Engineer: How does a small helical protein grip a site that mixes acidic side chains, exposed backbone and small nonpolar patches? The target is a PepSY domain-containing protein from Paracoccus yeei.

Target sequence: MKRILLASTLIAFGAPAFADTDPTADQVAKIDEALAAMTCEVDADNIDVENDGSFDLDDVICADGQYDIKLNADFTEKERRKE

Starting minibinder, 67 residues: PSEEEIENIIRIAIKLTEKKFGGKDEEKYRRALEKFAEILERGIRNNESPIEIAEEFKRTLEEIANQ

The predicted pose of the binder on its target:
Amino acid sequence: MKRILLASTLIAFGAPAFADTDPTADQVAKIDEALAAMTCEVDADNIDVENDGSFDLDDVICADGQYDIKLNADFTEKERRKE
Amino acid sequence: PSEEEIENIIRIAIKLTEKKFGGKDEEKYRRALEKFAEILERGIRNNESPIEIAEEFKRTLEEIANQ
Repeated sequence: MKRILLASTLIAFGAPAFADTDPTADQVAKIDEALAAMTCEVDADNIDVENDGSFDLDDVICADGQYDIKLNADFTEKERRKE
Repeated sequence: PSEEEIENIIRIAIKLTEKKFGGKDEEKYRRALEKFAEILERGIRNNESPIEIAEEFKRTLEEIANQ
């Protein structure tokens, strides 16, 4: 008689769905455009996409200093904090 | 501008130039960088703010793009 132990332990994909995710190439391009209008730039590796579609930008380089910036899902500035 | 501000302006200018002309128009790419060097030198000499220097360069990029 076979033992059937498969079902209880193999569905452990976890629940990372609510963690930050990497931006798509299209999102990076649109963020770069928004930042250019603000006279800023960011490394794509410093972009996190939030569950609500907003963006967290770390270590953003602007002409007058370095900032952490949050963008809304429509790529408008929500807030910035100087580092 | 401070040394840090100059470094920031350079990083921004390179990224803007690459976005505008990189892989598309090598002549305009080179011309943009030559103009940037001129704008940056004058901005440093005249003690312009980092925003003033960067905004002048952004206007220059648009002028070159329309040539």

Analyst: The binder meets it with helices 1 and 3. All structures and binding changes here are computed predictions rather than measurements.

Engineer: Choose one label for I9R in the binder: beneficial, detrimental or neutral.

Analyst: Predicted to be strongly detrimental. Ile9 on helix 1 only grazes target Ala63. With arginine there is no reliable pose, so poor accommodation of a long, charged side chain is only a guess.

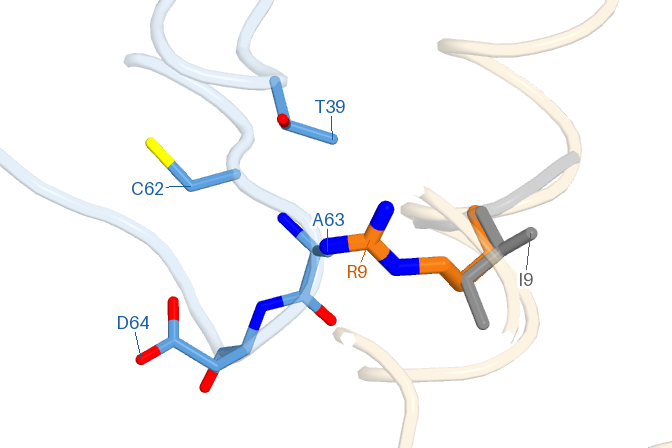
I9R laid onto the earlier pose, with the old side chain gray, the new one orange, and target Thr39, Cys62, Ala63 and Asp64 blue. Throughout, dashed lines are the polar contacts of just the one model drawn; the text counts only contacts that most of the models share.

Engineer: What's the likely effect of N8F?

Analyst: No real change in predicted binding, so Asn8 stays. This helix 1 residue rests against target Ile61 and hydrogen-bonds to the Cys62 backbone. Phenylalanine loses that bond but covers target Thr39 through Glu41 and Ile61 through Ala63, while binder Arg11 and Ile12 lose some packing. The gains and losses may cancel.

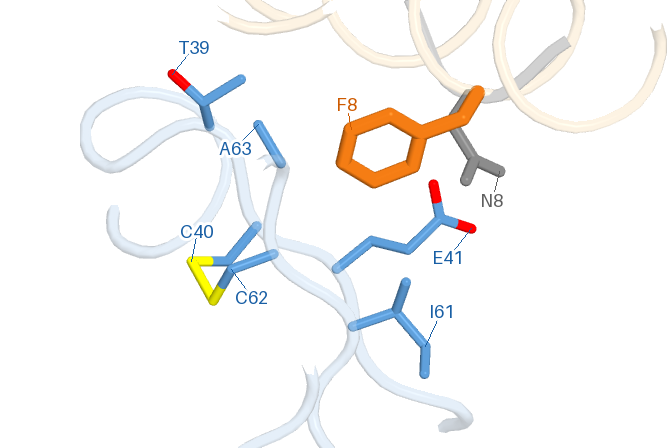
N8F, with the old binder laid onto the new pose, near target Thr39, Glu41, Ile61 and Cys62.

Engineer: How does P50A alter recognition of the target?

Analyst: Predicted recognition improves, making this the best design so far. Pro50 on helix 3 contacts target Ala63 and Asp64, whereas alanine keeps only Ala63. However, binder Ile9 now packs against target Ala63, and binder Ile51 against Thr39. The smaller residue may let both helices settle closer.

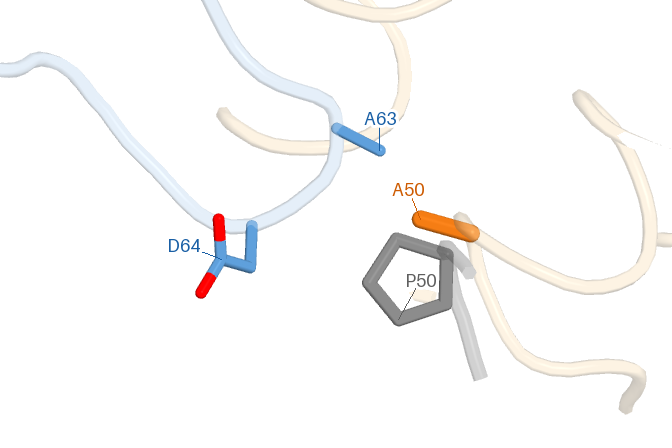
P50A beside target Ala63 and Asp64.

Engineer: True or false: adding K15Y would outperform that design.

Analyst: False, it is predicted to underperform. Lys15 on helix 1 forms salt bridges with target Asp32 and Glu41 and a hydrogen bond to the Val42 backbone. Tyrosine touches both acids and hydrogen-bonds to Asp32, but that apparently cannot replace the charge and backbone bond.

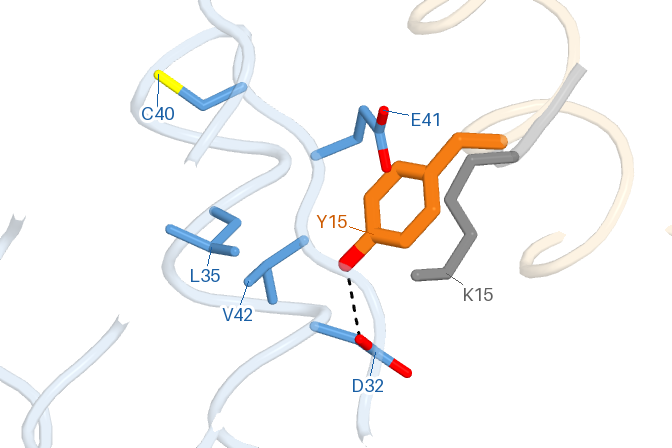
K15Y among target Asp32, Glu41 and Val42.

Engineer: Is I14E a gain-of-affinity edit?

Analyst: No, predicted affinity is about the same, and Ile14 stays. Neither side chain makes lasting target contact from this helix 1 position, which may explain the tolerance, although binder Lys19 loses its packing against target Asp32.

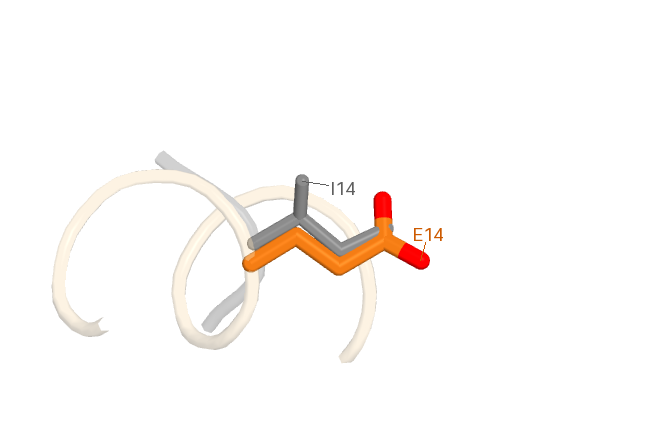
I14E, with no target residue close enough to draw.

Engineer: Imagine the best design so far with only K15V added. How would its affinity compare?

Analyst: Lower, in the prediction. Valine still touches target Glu41 but loses both salt bridges and the Val42 backbone bond. With tyrosine also falling short, the position seems to need lysine's reach and positive charge.

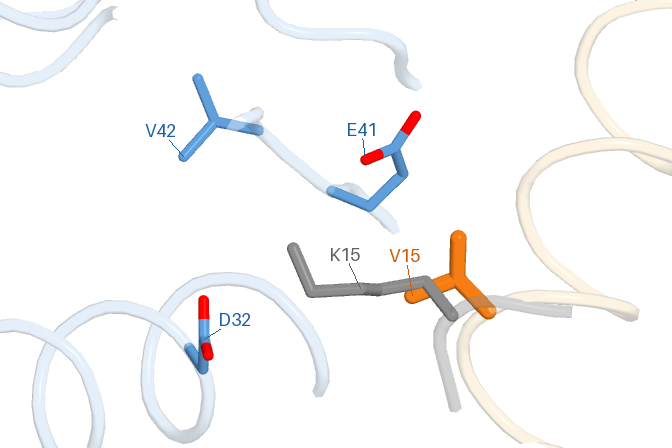
K15V near target Asp32, Glu41 and Val42.

Engineer: Is N8Q beneficial, detrimental or neutral?

Analyst: Strongly detrimental to predicted binding, with no dependable pose to inspect. Glutamine keeps the amide but adds a methylene, which might misalign the bond to the target's Cys62 backbone. Phenylalanine manages without that bond, though perhaps only because its ring supplies compensating contact.

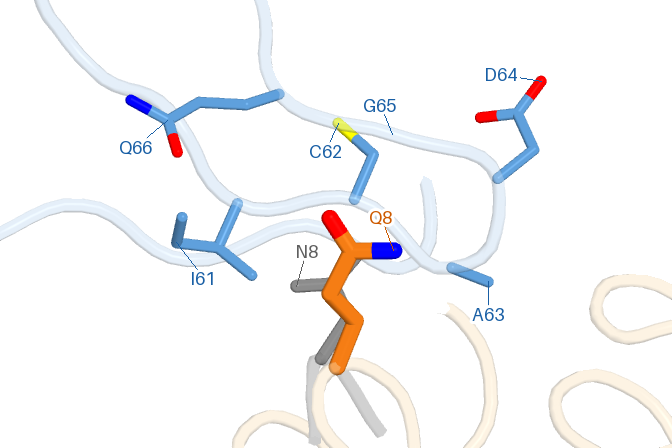
N8Q beside target Ile61 through Gln66.

Engineer: What should I expect from E55M?

Analyst: A large predicted loss in binding. Glu55 on helix 3 hydrogen-bonds to target Thr39. Methionine merely leans against it, and binder Lys58 loses its own bond to that threonine too. This suggests the threonine's polar partners are hard to replace with nonpolar contact.

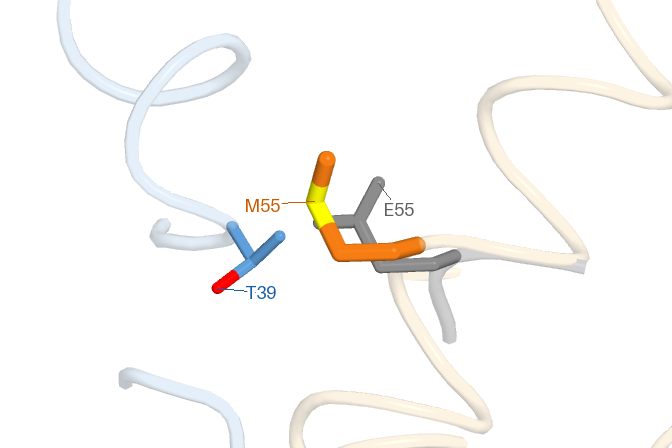
E55M beside target Thr39.

Engineer: What does I51S do to recognition?

Analyst: Modelled recognition worsens sharply. Ile51 on helix 3 packs against target Thr39, while serine only brushes Ala63. Binder Lys19 also loses its salt bridge to target Asp32, so removing nonpolar bulk may shift how the whole binder sits.

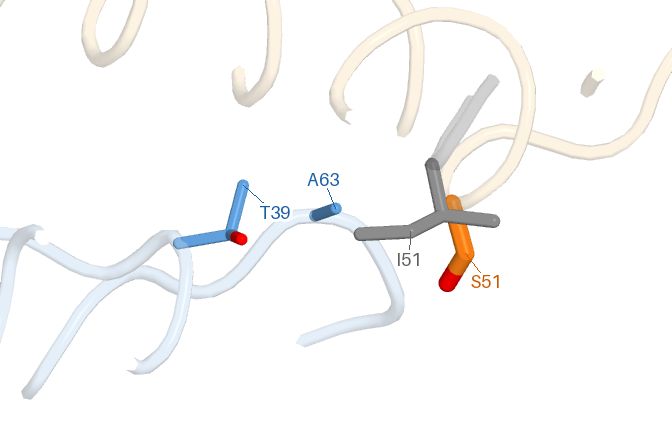
I51S near target Thr39 and Ala63.

Engineer: True or false: K58E would beat the best design so far.

Analyst: False, it is expected to bind far less well. Lys58 on helix 3 hydrogen-bonds to target Thr39 and the Ala36 backbone. Glutamate cannot donate such bonds and hardly reaches either residue. Its negative charge probably also suits this acidic target poorly.

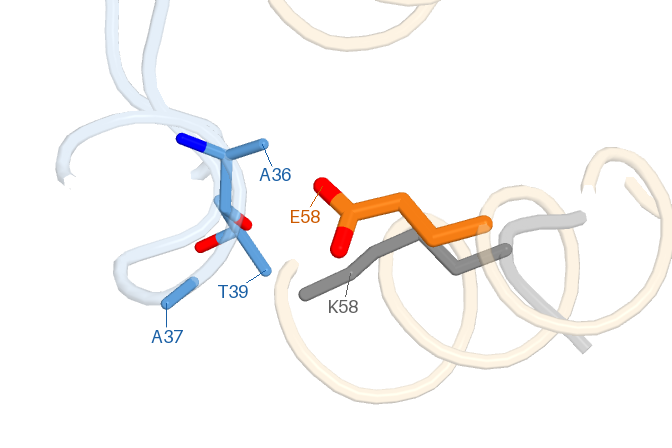
K58E near target Ala36, Ala37 and Thr39.

Engineer: Does I51K raise affinity?

Analyst: No, it greatly reduces predicted affinity. Like serine, lysine gives up the packing against target Thr39 and only skims Ala63. Since both short and long polar residues lose, isoleucine's branched, nonpolar shape seems to matter.

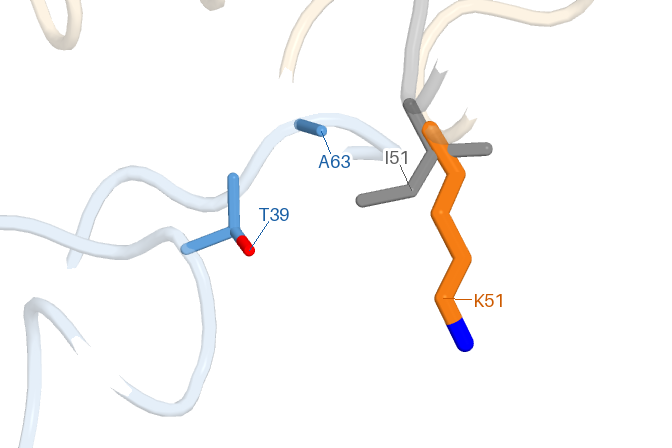
I51K near target Thr39 and Ala63.

Engineer: Suppose the only difference is K19Y. How does affinity compare?

Analyst: It is predicted to be much lower. Lys19 on helix 1 lies against target Asp32 and forms a salt bridge with it. Tyrosine makes only glancing contact with target Ala29, Asp32 and Glu33, so it appears to surrender a charge pair for little return.

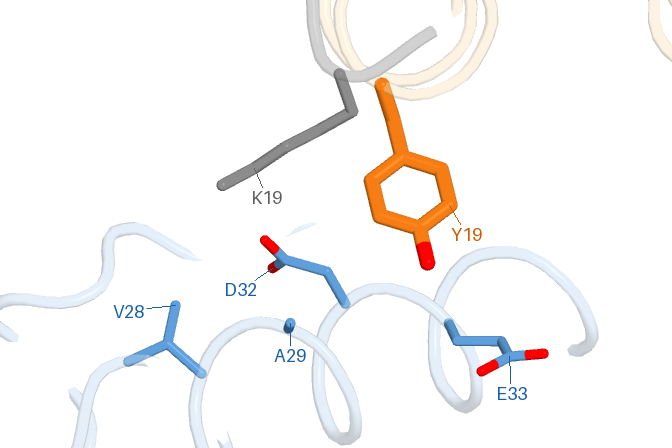
K19Y near target Ala29, Asp32 and Glu33.

Engineer: Which label fits A54H: beneficial, detrimental or neutral?

Analyst: Detrimental, by a large predicted margin. Ala54 on helix 3 scarcely meets target Thr39. Histidine packs against it, but the salt bridges from binder Arg11 to target Glu41 and binder Lys15 to target Asp32 disappear, although binder Lys19 gains one to Glu41. The added bulk may displace helix 1 on the target.

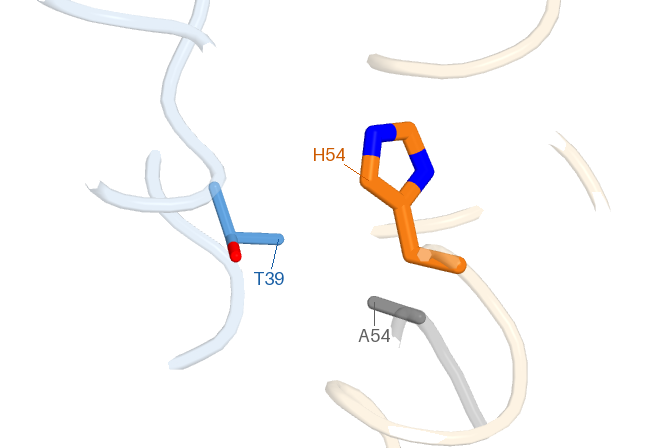
A54H beside target Thr39.

Engineer: What's the likely effect of I9L?

Analyst: A large loss in computed binding. Ile9 sits against target Ala63, which leucine hardly reaches. Binder Arg11 and Ile51 also lose their packing against target Ile61 and Thr39, respectively. With arginine unfavorable too, the position seems to need a particular shape as well as nonpolar character.

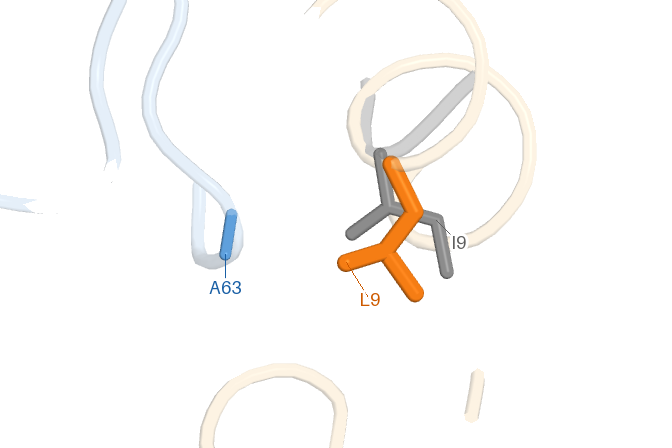
I9L beside target Ala63.

Engineer: How does K35L affect recognition?

Analyst: Predicted recognition improves, so it joins P50A in the best design so far. Neither residue at this helix 2 position steadily contacts the target, and binder Arg11 loses its salt bridge to target Glu41. The contacts don't explain the gain, though leucine might stabilize the binder's fold.

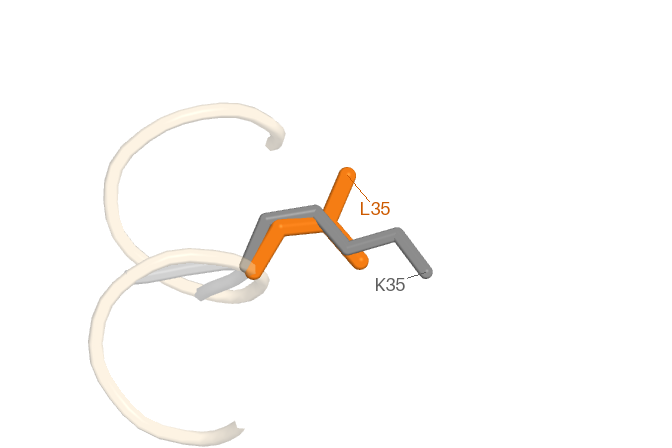
K35L, with no target residue close enough to draw.

Engineer: True or false: adding K20A would outperform P50A+K35L.

Analyst: False, it is predicted to underperform. Neither lysine nor alanine holds a target contact at this helix 1 position. Yet neighboring Lys19 loses its salt bridge to target Asp32, and binder Ile9 its packing against target Ala63. These indirect losses may outweigh the return of Arg11's salt bridge.

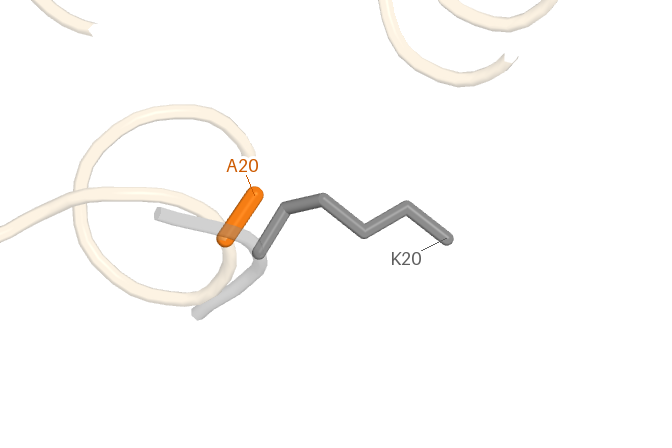
K20A, with no target residue close enough to draw.

Engineer: Which design is best overall?

Analyst: P50A+K35L, which has a confidently modelled interface and is predicted to bind far better than the start.

Final sequence: PSEEEIENIIRIAIKLTEKKFGGKDEEKYRRALELFAEILERGIRNNESAIEIAEEFKRTLEEIANQ

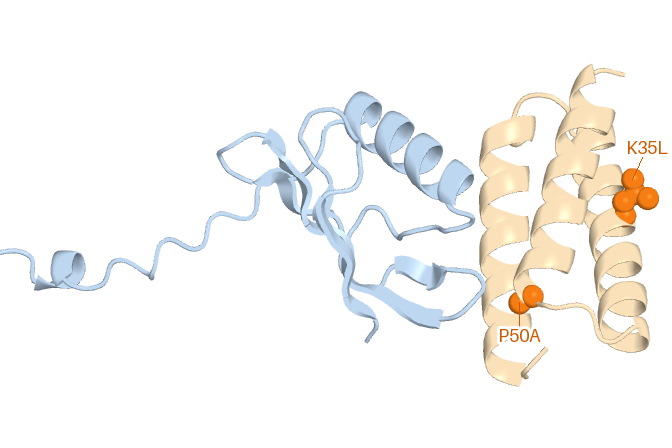
The final complex, with the target pale blue, the binder pale orange, and the P50A+K35L side chains as orange spheres.

Engineer: So what does this target want from a binder?

Analyst: On helix 1, the predictions favor long, positive side chains facing the acids: Lys15 for target Asp32, Glu41 and the Val42 backbone, and Lys19 for Asp32. Binder Asn8 bonds to the target's Cys62 backbone, with phenylalanine a comparable alternative. Binder Ile9, Arg11, Ile12 and Leu16 supply packing, though of these only Ile9 is tested by edits.

On helix 3, they favor surrounding target Thr39 with nonpolar Ile51 and the hydrogen-bonding Glu55 and Lys58, while keeping positions 50 and 54 small. Away from direct contact, they prefer binder Leu35 and Lys20.

They disfavor removing the interface lysines, making position 51 polar, trading Glu55's hydrogen bond for packing, and adding bulk at 54. Even conservative edits such as N8Q and I9L carry large predicted costs, so side-chain length and branching appear to matter alongside chemistry.